User: The target is bacterial ribosome-binding factor A: MKSINLQRTESLLMELIPQALSNLDDERINSLPITGVNCKNGKYDAIVYFDGSDFDKDEIKAIISLLNRANGRIKSDVLASTSWYKCPNFTFVNDTSLEKSKHIEDLFAQIKKTKSSEE
The starting antibody Fv, numbered sequentially along each chain: VH: QVHLVQSGSELKKPGASVKVSCKASGYTSTFDYFKWVRQAPGQGLEWMGWIKKKNNNPAYAQGFTGRFVFSLDTSVDTAFLEISSLKTEDTGIYYCATGPKQQSQRQGSHSYNLYVWGRGTLVTVSS VL: QSVLTQPPSASGTPGQSVNISCSGSSSNPDILFWYWYQQLPGTAPKLLIYRGNKKESGVPDRFSGSKSDTSASLAISGLRSEDEADYYCATEPLDSNAELFGGGTKLTVL

Model: All structures and binding outcomes here are predictions from modelled interfaces, not measurements.

User: Is binding preserved with heavy tyrosine 33 to phenylalanine and light isoleucine 31 to leucine?

Model: Preserved and improved, the predictions say, so both mutations stay. Heavy Tyr33 only grazes the target's Glu27, whereas phenylalanine, lacking the hydroxyl, rests against it. Heavy Lys52 gains a salt bridge to Glu27 and a hydrogen bond to the target's Asp25 backbone. Light 31 makes no lasting contact either way, though neither mutation is tested alone.

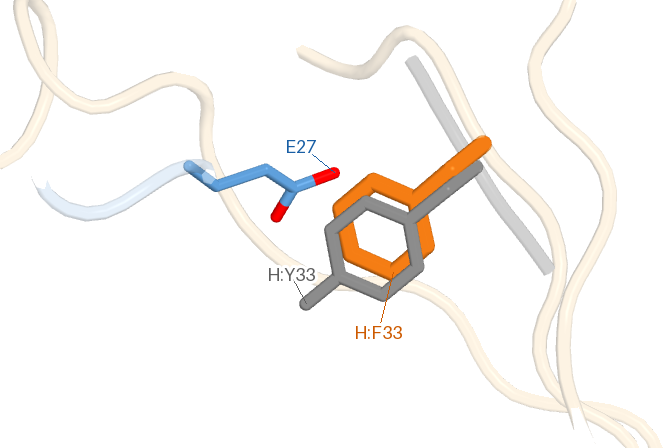
Heavy tyrosine 33 to phenylalanine by Glu27, with old side chain gray, new orange and target blue. Each close-up shows one of several predicted models, with close polar atoms joined by dashes; the description keeps to bonds found in a majority of the models.

User: Do heavy tryptophan 50 to asparagine, heavy glutamine 105 to lysine and light leucine 94 to tryptophan weaken or strengthen the grip?

Model: They weaken the predicted grip and are dropped. Beforehand, heavy Trp50 lies against target Asp25, heavy Gln105 brushes Asp54, and light Leu94 nestles against helical Ala62 and Leu66. Tryptophan may be too bulky there, but the variant cannot be placed reliably, so the cause is uncertain.

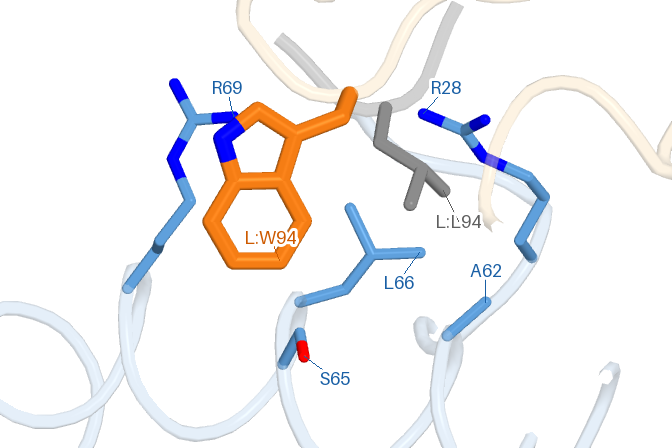
Light leucine 94 to tryptophan near target Ala62, Leu66 and Arg69.

User: How does heavy glutamine 103 to glutamate alter recognition?

Model: Predicted recognition worsens, so glutamine stays. It forms a backbone hydrogen bond with target Ser31, while the variant has no dependable pose. An added negative charge plausibly suits this acidic surface poorly.

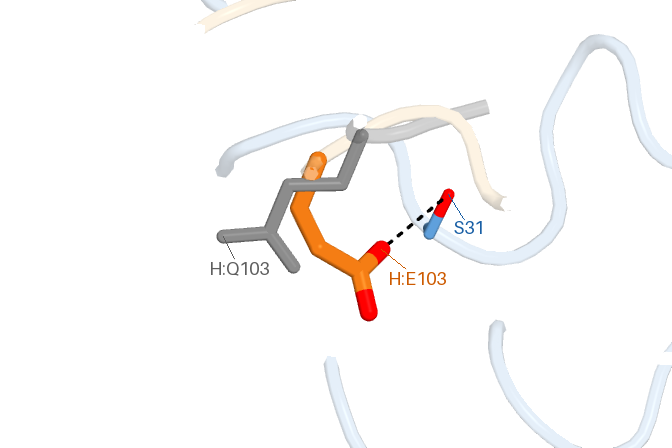
Heavy glutamine 103 to glutamate near target Ser31.

User: Are heavy serine 111 to alanine and heavy leucine 114 to methionine likely to harm binding?

Model: No, they are predicted to be neutral, and are not kept. Alanine touches target Glu27 and Arg28, where serine has no steady contact, and heavy 114 stays uninvolved. Heavy Lys52 swaps its salt bridge from Glu27 to Asp25.

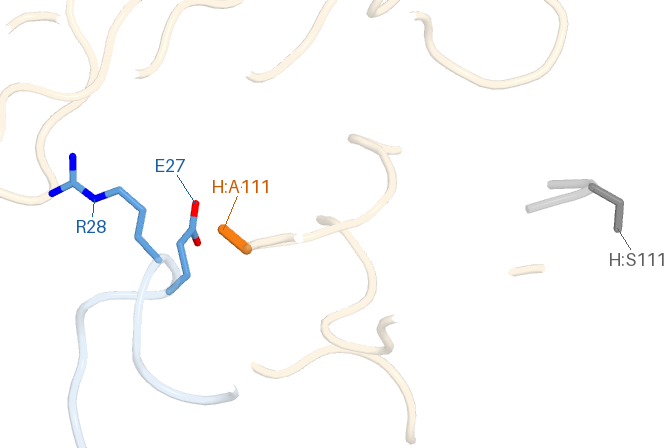
Heavy serine 111 to alanine by target Glu27 and Arg28, with the old binder overlaid on the new pose.

User: Does binding survive heavy phenylalanine 33 to leucine and heavy tryptophan 50 to valine?

Model: Yes, it is essentially preserved in the model, and the best design so far stands. Leucine still meets target Glu27, but valine loses tryptophan's contact with Asp25. The pose shifts, and heavy Lys35 replaces heavy Lys52 as Glu27's partner, perhaps compensating.

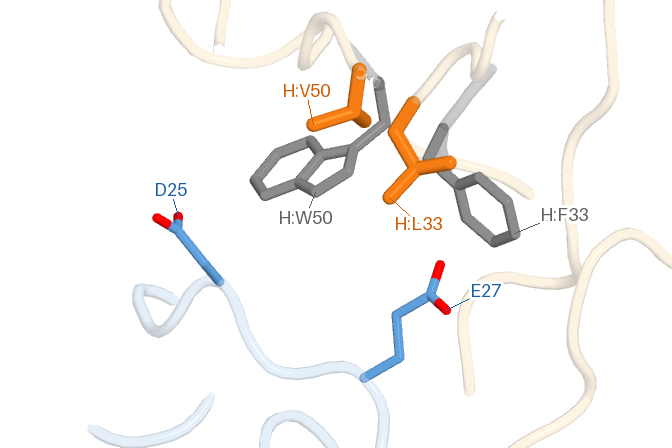
Heavy phenylalanine 33 to leucine and tryptophan 50 to valine near target Asp25 and Glu27.

User: What do heavy glutamine 102 to proline and light phenylalanine 33 to glutamine do to the grip?

Model: They weaken it greatly in the predictions and are discarded. Heavy Gln102 lies against target Arg28 and Ser31, and light Phe33 against Arg28 and Ala62. No trustworthy pose emerges: proline might distort heavy CDR3, or glutamine might poorly replace the nonpolar ring.

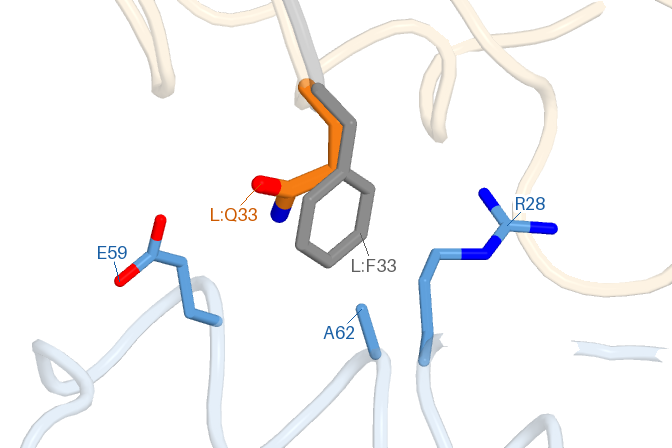
Light phenylalanine 33 to glutamine, overlaid on the earlier pose, near target Arg28, Glu59 and Ala62.

User: How do heavy lysine 52 to arginine and light glutamate 92 to isoleucine affect recognition?

Model: Predicted recognition improves, and both carry forward. Arginine, with more hydrogen-bond donors, trades lysine's contacts with target Asp25 and Glu27 for the backbone of Ser22 and Leu24, while heavy Lys35 picks up Glu27. Isoleucine keeps the backbone bond to target Arg28, adds packing against it and removes a negative charge. Either mutation could be responsible.

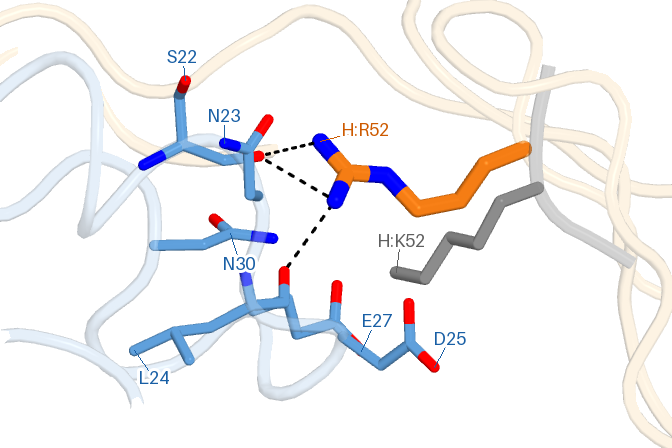
Heavy lysine 52 to arginine near target Ser22, Leu24, Asp25 and Glu27.

User: Are heavy glutamine 107 to lysine, light phenylalanine 33 to tyrosine and light arginine 51 to tyrosine likely to be harmful?

Model: Yes, the predicted harm is large, so none is retained. Heavy Gln107 has no regular partner, but light Phe33 contacts target Arg28, Glu59 and Ala62, and light Arg51 forms salt bridges with Asp54 and Glu59. Tyrosine cannot supply that charge, a plausible cause, although the variant's position is unresolved.

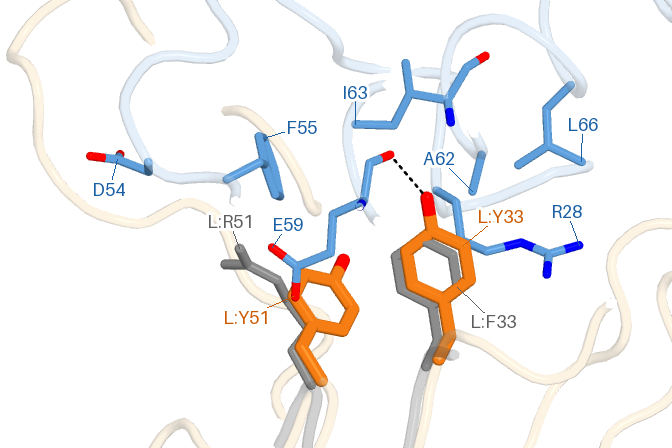
Light phenylalanine 33 and arginine 51, each to tyrosine, near target Arg28, Asp54, Glu59 and Ala62.

User: Is binding preserved with light leucine 94 to tyrosine and light serine 96 to tyrosine?

Model: No, predicted binding is reduced, and the pair is dropped. Light Tyr94 hydrogen-bonds to target Arg69 but gives up leucine's hydrophobic contact with Ala62 and Leu66. Light Tyr96 loses serine's backbone bond to Arg28. A new salt bridge from light Asp30 to Arg69 apparently cannot compensate.

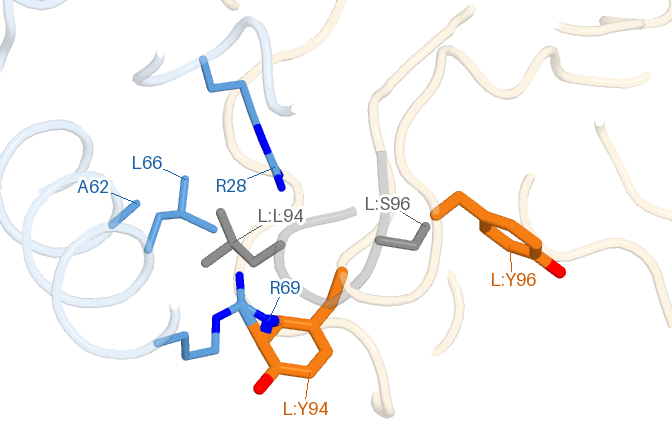
Light leucine 94 and serine 96, each to tyrosine, near target Arg28, Ala62, Leu66 and Arg69.

User: Do heavy serine 104 to lysine and light aspartate 95 to glycine loosen or tighten the grip?

Model: Neither, the modelled grip is essentially unchanged, and they are not adopted. Lysine just reaches target Pro33 and Asp54, which serine does not. Light 95 skims Arg69 before and after, with glycine also brushing Arg28 and Leu66. Such glancing contacts probably count for little.

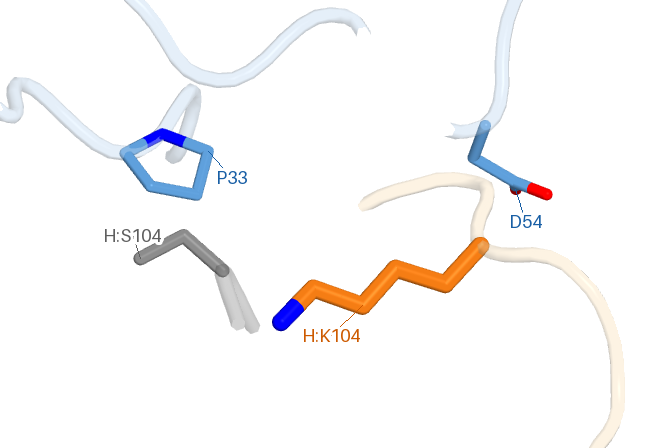
Heavy serine 104 to lysine by target Pro33 and Asp54, with the old binder overlaid on the new pose.

User: How does light isoleucine 92 to valine alter recognition?

Model: Predicted recognition improves, making this the best design so far. Valine keeps the same backbone bond and packing with target Arg28. Elsewhere, heavy Phe33 gains contact with target Asp25 and heavy Arg52 forms a salt bridge to it, so the smaller side chain may let the interface settle closer.

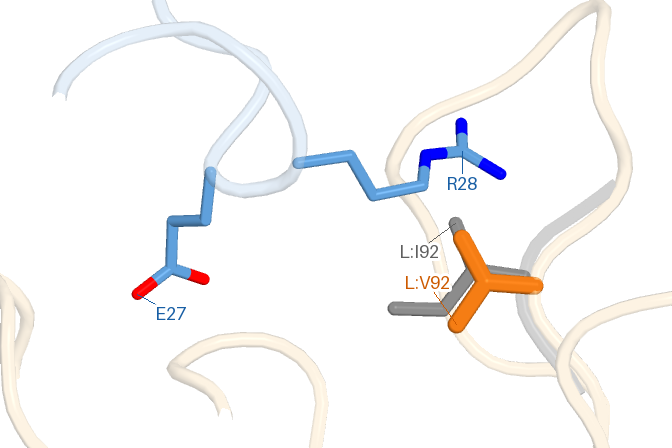
Light isoleucine 92 to valine beside target Glu27 and Arg28.

User: Are heavy phenylalanine 33 to threonine and light leucine 94 to threonine likely to hurt?

Model: Yes, they are predicted to be harmful, and both are reverted. Heavy Thr33 trades packing against target Asp25 and Glu27 for a hydrogen bond to Glu27. Light Thr94 keeps the backbone bond to Arg69 but loses Ala62 and Leu66. Small polar side chains seem poor substitutes for this nonpolar contact.

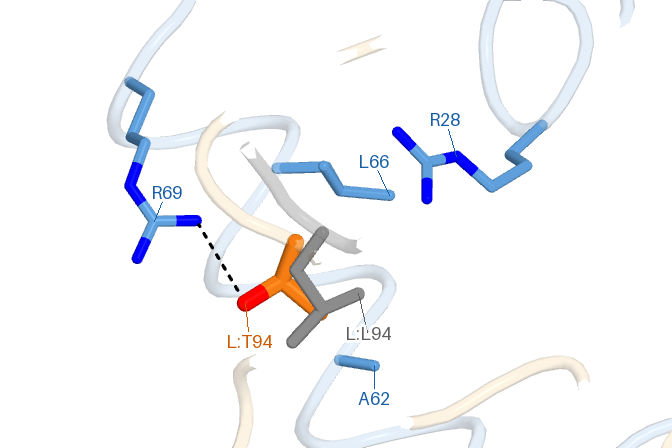
Light leucine 94 to threonine near target Ala62, Leu66 and Arg69.

User: Is binding preserved with heavy glycine 99 to serine, light serine 96 to threonine and light asparagine 97 to threonine?

Model: Preserved and improved in the model, so all three stay. Heavy Ser99 newly grazes target Glu27, and light Thr96 keeps the backbone bond to Arg28. Light Thr97 still rests on Asp26 but loses asparagine's bond to the Asp25 backbone. These contacts do not explain the gain.

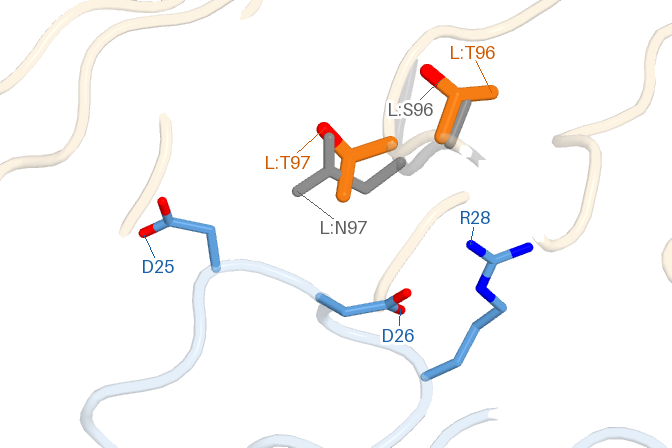
Light asparagine 97 and serine 96, each to threonine, near target Asp25, Asp26 and Arg28.

User: Do heavy asparagine 56 to glycine and light alanine 98 to aspartate weaken or strengthen the grip?

Model: Neither, the predicted grip holds, and the best design so far stands. These positions make no lasting target contact before or after.

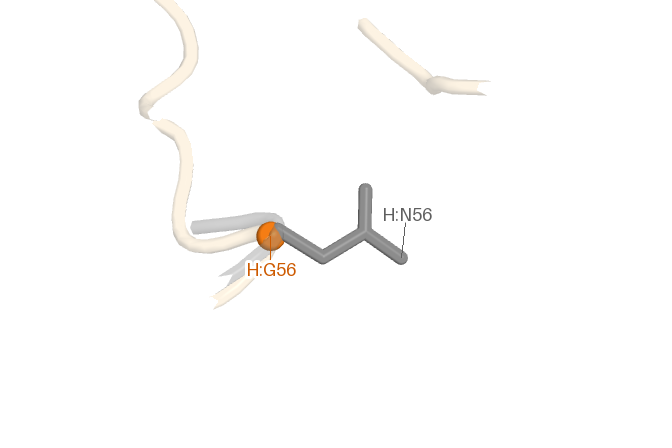
Heavy asparagine 56 to glycine, with no target residue close enough to draw.

User: How do heavy arginine 52 to asparagine, heavy serine 111 to alanine and light tryptophan 34 to valine alter recognition?

Model: Predicted recognition worsens, so they are dropped. Heavy Arg52 bonds to the backbone of target Ser22, Asn23 and Leu24 and pairs with Asp25, whereas short, neutral asparagine manages only a hydrogen bond to Asp25. Heavy Lys54 also loses its bonds to Ser22 and Asn23. Alanine forfeits the bond heavy Ser111 now makes to the Glu27 backbone, while light 34 stays out of contact. Losing arginine's network is the likeliest cause, though it is not isolated.

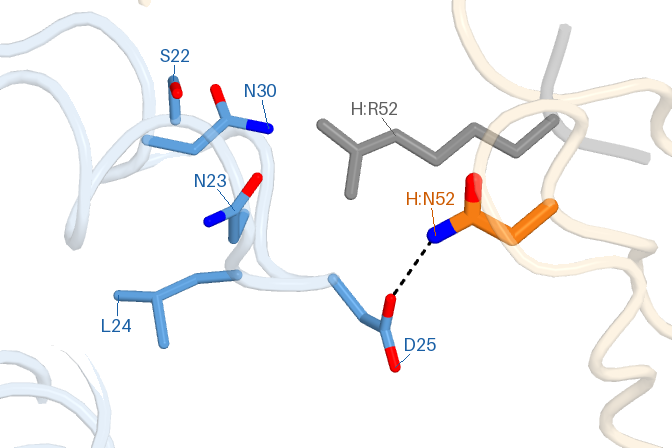
Heavy arginine 52 to asparagine near target Ser22, Asn23, Leu24 and Asp25.

User: Which design is best overall?

Model: The one from round 13, predicted to bind far better than the start. It carries heavy Phe33, Arg52 and Ser99, and light Leu31, Val92, Thr96 and Thr97.
Its sequence: VH: QVHLVQSGSELKKPGASVKVSCKASGYTSTFDFFKWVRQAPGQGLEWMGWIRKKNNNPAYAQGFTGRFVFSLDTSVDTAFLEISSLKTEDTGIYYCATSPKQQSQRQGSHSYNLYVWGRGTLVTVSS VL: QSVLTQPPSASGTPGQSVNISCSGSSSNPDLLFWYWYQQLPGTAPKLLIYRGNKKESGVPDRFSGSKSDTSASLAISGLRSEDEADYYCATVPLDTTAELFGGGTKLTVL

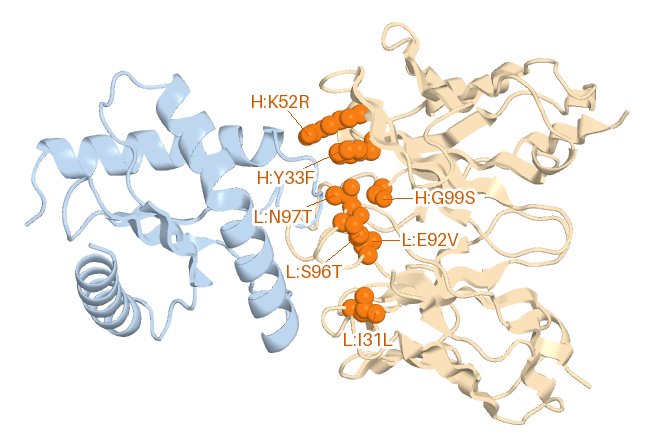
The final complex, with target pale blue, binder pale orange and mutated side chains as orange spheres.

User: What does this target want from a binder?

Model: The predictions favor positive charges facing its acidic residues: heavy Arg52 at Asp25, heavy Lys35 at Glu27, light Arg51 at Asp54 and Glu59, and light Lys67 at Asp56 and Glu59. Heavy Arg52 and Lys54 also donate hydrogen bonds around target Ser22 and Asn23.

They favor nonpolar packing too: phenylalanine or leucine at heavy 33 against Glu27, light Phe33 against Arg28 and Ala62, a compact valine at light 92 beside Arg28, and light Leu94 against Ala62 and Leu66. The light CDR3 backbone holds target Arg28 and Arg69.

They disfavor glutamate at heavy 103. With less certainty, since these mutations come in groups, they also disfavor large aromatics or threonine at light 94, polar groups at light 33, and losing the arginine at heavy 52 or light 51.